Q: The target is a toxin-antitoxin system TumE family protein from Pseudomonadota.

Target sequence: MSNATKIFQRRIEFPEGCVLEGIVWLLPTQPVFGSQHLYKYRLYYGCEGRRDIGYDNERGKGDHRHYGERQEPYTFVTPEQLLEDFFTDVTALRTGGKS

Starting antibody Fv, numbered sequentially along each chain (H: heavy, L: light): VH: QVQLVQSGAEVKKPGASVKVSCKASGYTFTDYNINWMRQAPGQGLEWMGWIDPDDGSTTYADKFQGRVTFTLDTSISTAYMELSRLRSDDTAVYYCARAFKTSYYKRGWLGIWGQGTLVTVSS VL: DVVMTQSPLSLPVTLGQPASISCRSSQSLTDLFGVSDLHWYLQKPGQSPQLLIYLALFRYSGVPDRFSGSGSGTDFTLKISRVEAEDVGVYYCMQTAELPYTFGQGTKLEIK

Modelled complex:
């Protein structure tokens, strides 16, 4: 039985076949290996099965984000900041960087 | 081509009923909710509710509860809106529209609209 | 019900000039992701409404890039960078955050 609490979930299917999906869990007692906080997350934006942007901390890699095949460390502050950072990246990609 | 094609204009007397059809083509009919709106002459848009063609469930705006019924014929990919006990202030153009859907949500923006059906209620 | 208030209600514009339409909601339409369930439609004379902008920010397929949306929370804006003759009609905002879905009163854009 999982004690993790899902605190956020949203999925959007865009008209051109791209998908935005995000899930954030609050863990009861122990961080995911490689993180120093009690949140587990997987945020995804991609088209036709290809990931264009990803934020996750699963499988012991710590907090990190993906831009296509490239990945880099991510500094986690709060789940709210995480969600804003991810959506900012998605919006920039979809609008060609104009905001 | 995704299309919603509605039935033709109707003229009705007060107290009658009207049934407007909305035939869908170009997509899998059961994958997307059909929403109904109306627009009185010279006025803005008003949401009436939706039907989910996957399970037949309906949601009606409170204003129309008890007078409107949404139905389907999935064999011909068609949705219907029936409004009973018509009054002169039911004179409007009635629209069907398809929502964009996720696997987990019935809500969505209305991207594809039918051409509209004028219903005139006059004595 | 969520009340949607547009301003201005009438918008005369000179061809080639910018236009800006405001939509304000009686409660926040924005989720924790920052996604706003706010959409913009244009109803050209004699036509059904057509989608311009969905989720406050994103242009629908085939919509010219002179149209843009912005805003979050309770305040949203549709901008047209250079108005063309084909842009004449009534603009509506619509929210899908809460049932019943509700529309603004409309903004009639005219060429002066």
């Amino acid at each position: 039985m999982s004690n993790a609490t899902k605190i956020f979930q949203r999925r959007i299917e865009f008209p051109e076949g791209c998908v935005l999906e995000g899930i954030v869990w609050l863990l009861p007692t122990q961080p995911v290996f490689g993180s120093q906080h009690l949140y587990k997350y997987r945020l995804y934006y991609g088209c036709e099965g290809r990931r264009d942007i990803g934020y996750d901390n699963e499988r012991g890699k710590g907090d990190h984000r993906h831009y296509g095949e490239r990945q880099e460390p991510y500094t986690f502050v709060t789940p709210e900041q995480l969600l804003e950072d991810f959506f900012t990246d998605v919006t920039a990609l979809r609008t060609g960087g104009k905001s | 081509q995704v299309q919603l094609v509605q039935s033709g204009a109707e003229v009705k007397k007060p107290g009658a009923s009207v049934k407007v059809s909305c035939k869908a083509s170009g997509y899998t009919f059961t994958d997307y909710n059909i929403n109904w709106m109306r627009q009185a002459p010279g006025q803005g848009l008003e949401w009436m509710g939706w039907i989910d063609p996957d399970d037949g469930s309906t949601t009606y705006a409170d204003k129309f509860q008890g007078r409107v019924t949404f139905t389907l014929d999935t064999s011909i990919s068609t949705a219907y809106m029936e409004l009973s006990r018509l009054r002169s202030d039911d004179t409007a153009v009635y629209y069907c529209a398809r929502a964009f859907k996720t696997s987990y949500y019935k809500r969505g923006w209305l991207g594809i609209w039918g051409q509209g059906t004028l219903v005139t209620v006059s004595s | 019900d969520v009340v949607m208030t547009q301003s201005p209600l009438s918008l005369p514009v000179t061809l080639g000039q910018p236009a800006s339409i405001s939509c304000r909601s009686s409660q926040s339409l924005t989720d924790l992701f920052g996604v706003s369930d706010l959409h913009w439609y244009l109803q050209k004379p004699g036509q059904s409404p057509q989608l311009l902008i969905y989720l406050a920010l994103f242009r629908y397929s085939g919509v010219p890039d002179r149209f843009s949306g912005s805003g979050s929370g309770t305040d949203f804006t549709l901008k047209i960078s250079r108005v063309e003759a084909e842009d004449v009609g009534v603009y509506y905002c619509m929210q899908t955050a809460e049932l019943p879905y509700t529309f603004g009163q409309g903004t009639k854009l005219e060429i002066k």

A: Every structure and binding effect discussed here is computed, not measured.

Q: What does L:p.Gly34Val do in CDR-L1?

A: It is strongly disfavored by the calculation. L:Gly34 only grazes target Phe87, and the variant has no reliable pose. The loop may need glycine's small size or backbone freedom.

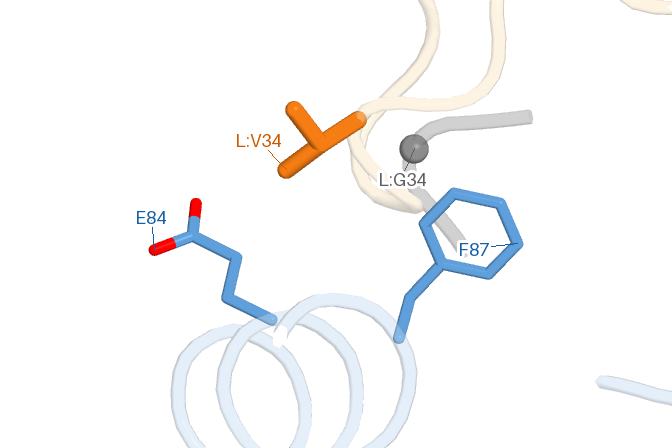
L:p.Gly34Val near target Glu84 and Phe87, with the old side chain gray, the new orange and target residues blue. In every panel, a dashed line is a polar contact in that particular model; a bond that most other predictions lack is treated as absent in the text.

Q: And L:p.Val35Pro with L:p.Asp37Gly, in the same loop?

A: The pair is expected to reduce affinity sharply. L:Val35 rests against target Ile12 and Phe87, while L:Asp37 forms a salt bridge with target Arg10. The variant cannot be placed confidently, perhaps because glycine removes the charge and proline constrains the backbone.

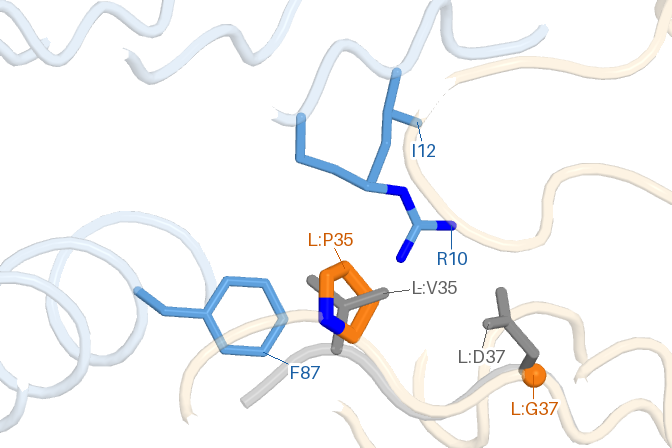
L:p.Val35Pro and L:p.Asp37Gly overlaid on the earlier pose, with target Arg10, Ile12 and Phe87.

Q: How does L:p.Phe58Tyr fare in CDR-L2?

A: It is computed to be unfavorable. L:Phe58 lies against target Phe14, Phe87 and Arg94. An added hydroxyl may suit this largely nonpolar patch poorly, though its placement is uncertain.

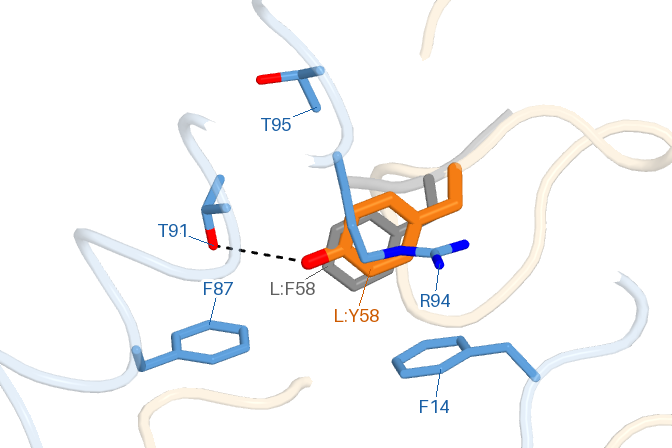
L:p.Phe58Tyr among target Phe14, Phe87, Thr91, Arg94 and Thr95.

Q: What about H:p.Thr102Ser in CDR-H3 with L:p.Asp31Glu in CDR-L1?

A: Together they are disfavored by the calculation. H:Thr102 brushes target Arg11, and L:Asp31 forms a salt bridge with target Arg10. No dependable pose emerges. Glutamate keeps the charge, so its extra length or the loss of threonine's methyl could be responsible.

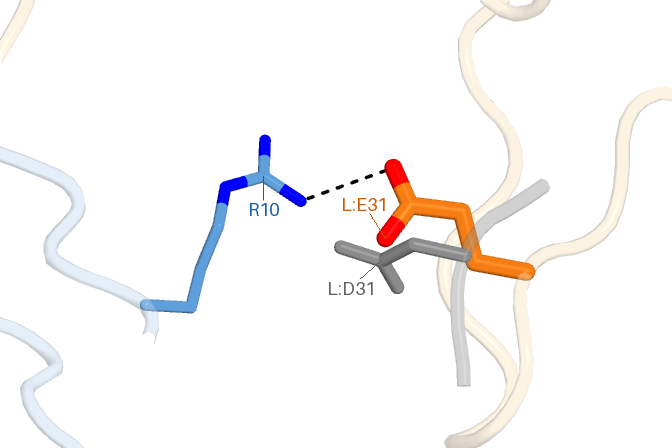
L:p.Asp31Glu beside target Arg10.

Q: What comes of H:p.Phe100Tyr with H:p.Trp109Tyr, both in CDR-H3?

A: They are expected to enhance affinity greatly, and the variant replaces the start as the baseline. Both old rings touch target Pro15, with H:Trp109 also reaching target Ile12. Now H:Tyr100 covers target Phe14 and Pro15, while H:Tyr109 hydrogen-bonds to the backbone of target Glu13.

H:Lys101 also gains a backbone-to-backbone hydrogen bond with that glutamate. The pair probably helps seat the loop along the target's strand.

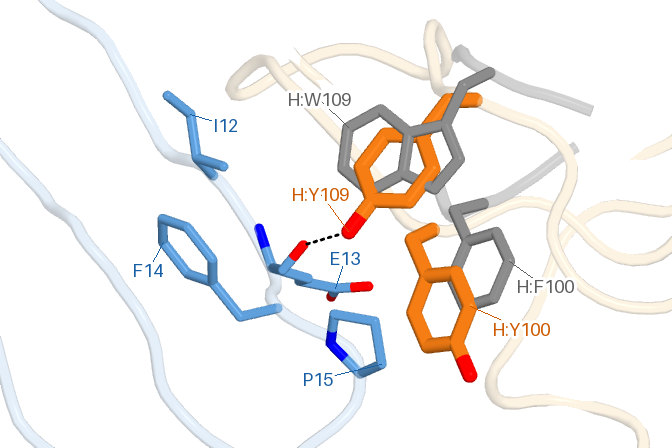
H:p.Phe100Tyr and H:p.Trp109Tyr with target Ile12, Glu13, Phe14 and Pro15.

Q: On that baseline, how do H:p.Thr102Trp and H:p.Tyr109Val do?

A: This round is computed to be highly unfavorable. H:Thr102 has a backbone hydrogen bond with target Arg10, and H:Tyr109 bonds to target Glu13. The new pose is unreliable, but valine lacks the bonding hydroxyl, and tryptophan may crowd the strand.

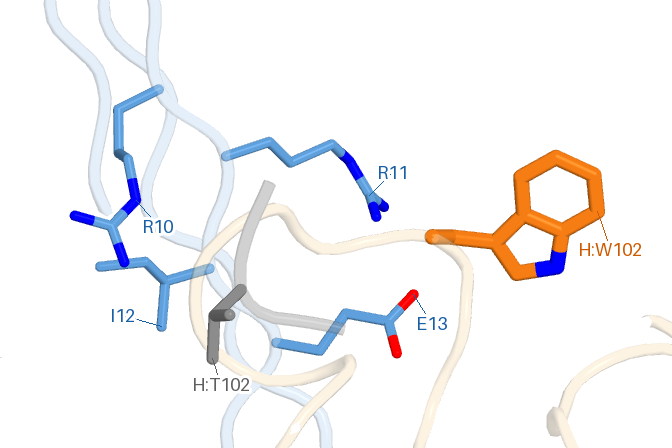
H:p.Thr102Trp overlaid on the earlier pose, with target Arg10 through Glu13.

Q: And H:p.Tyr105Glu, also in CDR-H3?

A: It is favored by the calculation and joins the baseline. H:Tyr105 hardly reaches target Gln9, and glutamate makes no lasting contact, while H:Thr102 gains packing against target Ile12. Any benefit seems indirect, since glutamate's own contacts don't explain it.

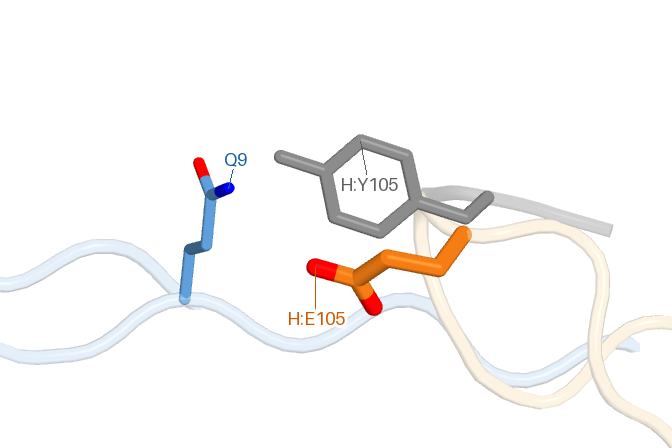
H:p.Tyr105Glu near target Gln9.

Q: What happens with H:p.Tyr100Val and H:p.Tyr109Lys?

A: They are expected to reduce affinity steeply. The tyrosines supply packing against target Phe14 and Pro15 and a hydrogen bond to target Glu13. Without them no trustworthy pose appears. Short valine and flexible, charged lysine are probably poor substitutes for rings.

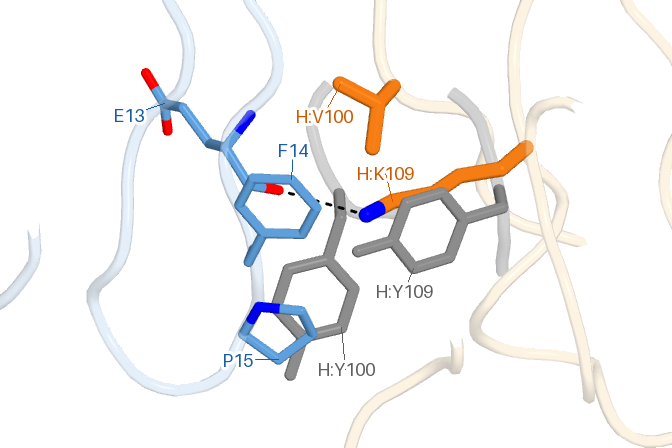
H:p.Tyr100Val and H:p.Tyr109Lys with target Glu13, Phe14 and Pro15.

Q: How about H:p.Tyr100Phe with H:p.Ser103Met?

A: The calculation strongly disfavors them. The ring at H:100 moves from target Phe14 and Pro15 to Glu13. H:Ser103 pairs backbones with target Arg11, whereas methionine holds no steady contact, and H:Lys101 loses a hydrogen bond to target Glu13. Either change could be unseating the loop.

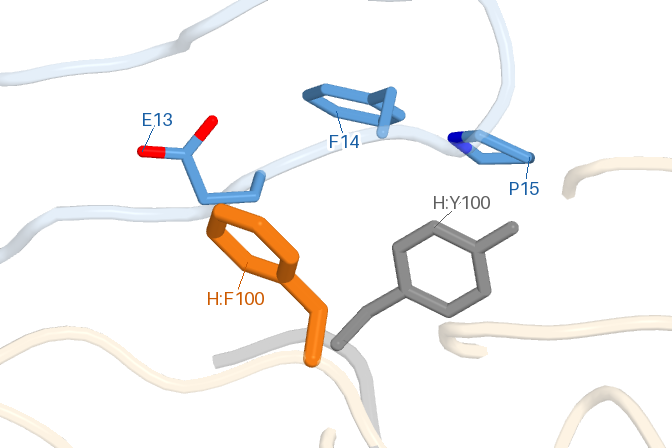
H:p.Tyr100Phe with target Glu13, Phe14 and Pro15.

Q: What if H:p.Tyr109Val accompanies the framework change L:p.Tyr54Asp?

A: That combination is computed to be very unfavorable. It removes the H:Tyr109 hydroxyl that bonds to target Glu13, along with L:Tyr54, which contacts target Phe14 and Pro15 and hydrogen-bonds to target Arg94. The new contacts are uncertain, but a charge beside nonpolar rings could be costly.

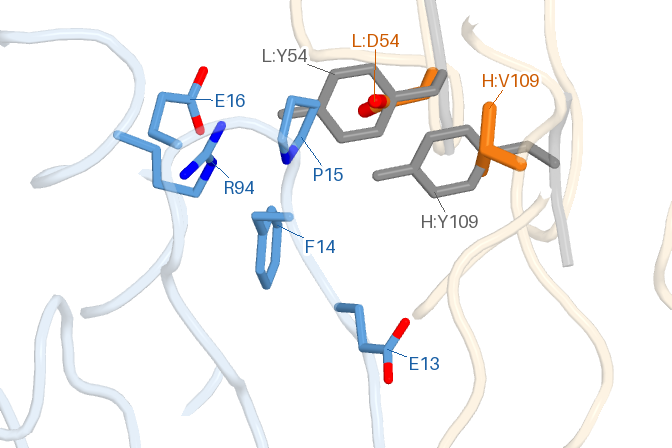
L:p.Tyr54Asp and H:p.Tyr109Val overlaid on the earlier pose, with target Glu13 through Glu16 and Arg94.

Q: Back in CDR-L1, what do L:p.Phe33Tyr and L:p.Val35Gln give?

A: A large reduction in affinity is expected. L:Phe33 nestles among target Phe8, Arg10, Leu20, Leu43, Leu83, Phe86 and Phe87. Of these, tyrosine keeps only Phe8, Leu83 and Phe87, adding target Glu80. L:Gln35 keeps target Phe87 but loses Ile12, and H:Tyr104 releases target Glu21. This hydrophobic pocket and its rim seem to resist polar groups.

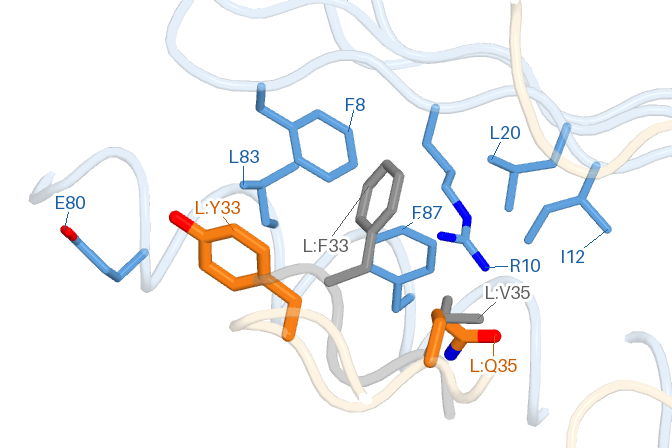
L:p.Phe33Tyr and L:p.Val35Gln with target Phe8, Ile12, Leu20, Glu80, Leu83 and Phe87.

Q: What does H:p.Ser103Arg do alone?

A: It is heavily disfavored by the calculation. Serine's backbone bond to target Arg11 disappears, and arginine finds no stable partner. H:Lys101 also loses its backbone pairing with target Glu13, and H:Tyr100 leaves target Phe14 and Pro15. Like the methionine variant, this suggests that long side chains here disturb strand pairing.

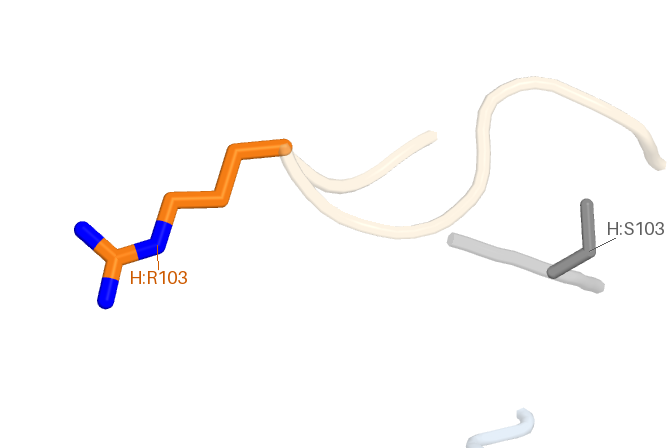
H:p.Ser103Arg, with the old binder overlaid on the new pose.

Q: And H:p.Tyr104Val in CDR-H3 with L:p.Leu55Tyr in CDR-L2?

A: These are computed to be strongly unfavorable. H:Tyr104 spans target Gln9, Arg10, Arg11 and Glu21, hydrogen-bonding to the last, while valine keeps only Gln9. L:Tyr55 touches target Ile12 as leucine does, yet H:Tyr100 leaves target Phe14 and Pro15, and H:Lys101 loses its backbone pairing.

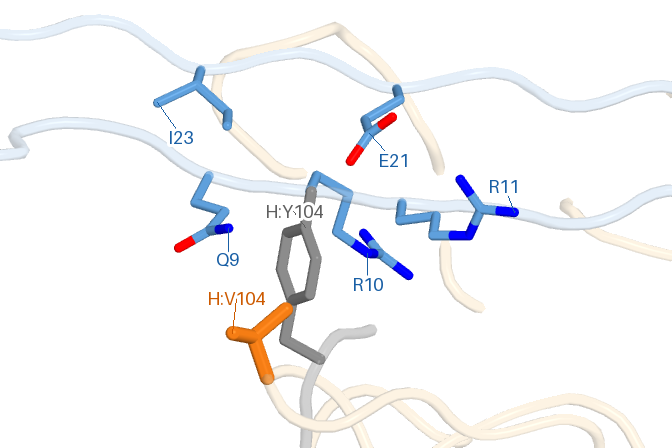
H:p.Tyr104Val with target Gln9, Arg10, Arg11, Glu21 and Ile23.

Q: How does H:p.Tyr104Asn compare with the baseline?

A: It is computed to be about neutral and is not carried forward. Asparagine also keeps only target Gln9, so tyrosine's wider contacts appear dispensable. The previous round's penalty may therefore come from valine's branching or the larger ring at L:55.

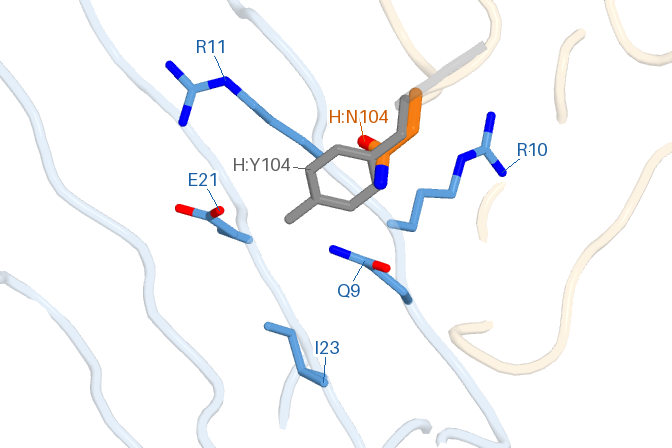
H:p.Tyr104Asn with target Gln9, Arg10, Arg11, Glu21 and Ile23.

Q: What about L:p.Phe33Met with L:p.Tyr54Leu?

A: They are expected to enhance affinity, and both enter the baseline. Methionine gives up target Arg10 and Leu43 but retains the rest of the pocket. Leucine keeps target Phe14 and Pro15 without the bond to Arg94, and L:Leu55 gains target Phe14. Flexible nonpolar side chains may fit more comfortably, though neither change can be credited alone.

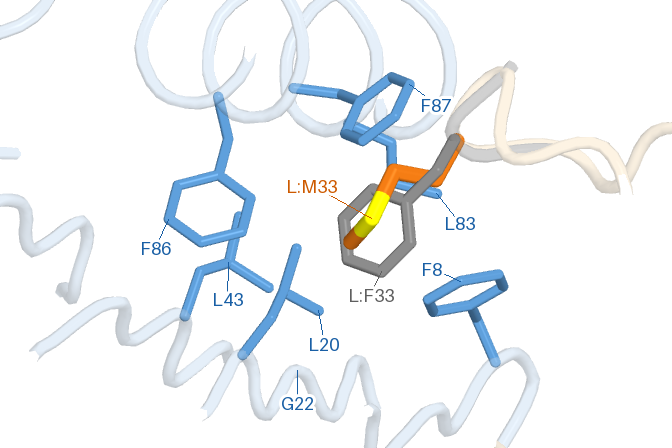
L:p.Phe33Met among target Phe8, Leu20, Leu43, Leu83, Phe86 and Phe87.

Q: What follows from L:p.Asp31Thr?

A: The calculation strongly disfavors it. L:Asp31 touches target Phe8 and forms a salt bridge with target Arg10, which threonine merely skims. The binder shifts, and H:Tyr100 trades target Phe14 and Pro15 for Arg11. The charge pair may help set the whole orientation.

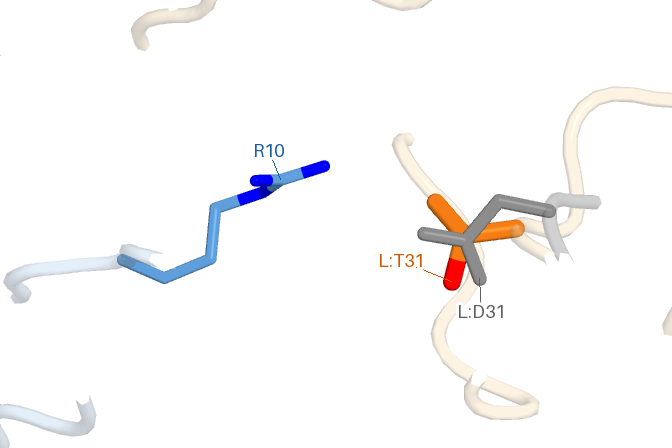
L:p.Asp31Thr near target Arg10, with the old binder overlaid on the new pose.

Q: And L:p.Asp31Tyr?

A: This too is expected to reduce affinity greatly. Tyrosine scarcely meets target Arg10, the pose again moves, and H:Lys101 loses its backbone pairing with target Glu13. Small and large neutral replacements behave alike, which points to the missing charge.

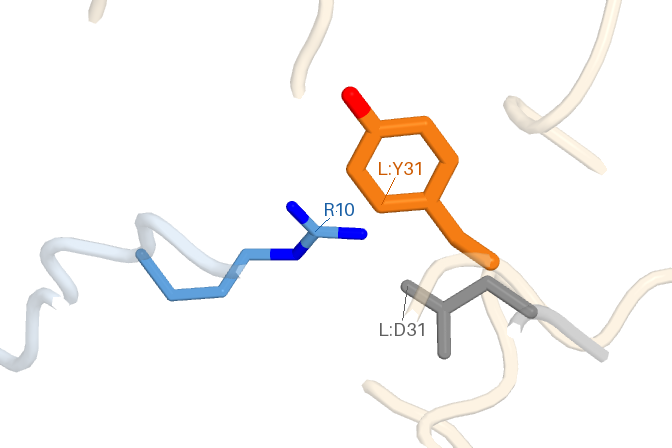
L:p.Asp31Tyr near target Arg10, with the old binder overlaid on the new pose.

Q: Which design ranks best overall?

A: The one carrying H:p.Phe100Tyr, H:p.Tyr105Glu, H:p.Trp109Tyr, L:p.Phe33Met and L:p.Tyr54Leu. The calculation favors it greatly over the start and models its interface confidently.

Its sequence: VH: QVQLVQSGAEVKKPGASVKVSCKASGYTFTDYNINWMRQAPGQGLEWMGWIDPDDGSTTYADKFQGRVTFTLDTSISTAYMELSRLRSDDTAVYYCARAYKTSYEKRGYLGIWGQGTLVTVSS VL: DVVMTQSPLSLPVTLGQPASISCRSSQSLTDLMGVSDLHWYLQKPGQSPQLLILLALFRYSGVPDRFSGSGSGTDFTLKISRVEAEDVGVYYCMQTAELPYTFGQGTKLEIK

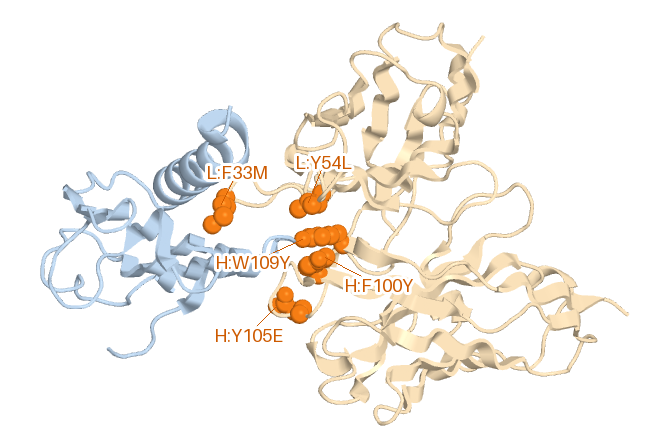
The final complex, with the target pale blue, the binder pale orange and side chains that differ from the start as orange spheres.

Q: What does this target want from a binder?

A: The predictions favor a CDR-H3 whose backbone, at H:101 and H:103, pairs with target Glu13 and Arg11. That arrangement goes with tyrosines at H:100 and H:109 and small residues at H:102 and H:103. There is more freedom at H:104, which tolerates asparagine, and H:105, where glutamate is preferred to tyrosine.

On the light chain, they favor aspartates at L:31 and probably L:37 facing target Arg10, and glycine at L:34. Nonpolar L:Met33, L:Val35, L:Leu54, L:Leu55 and L:Phe58 cover the target's hydrophobic surface between strands and helix.

They argue against neutralizing L:31, adding bulk at H:102 or H:103, removing the rings at H:100 and H:109, or putting polar groups on that hydrophobic surface, though several of these lessons rest on paired changes.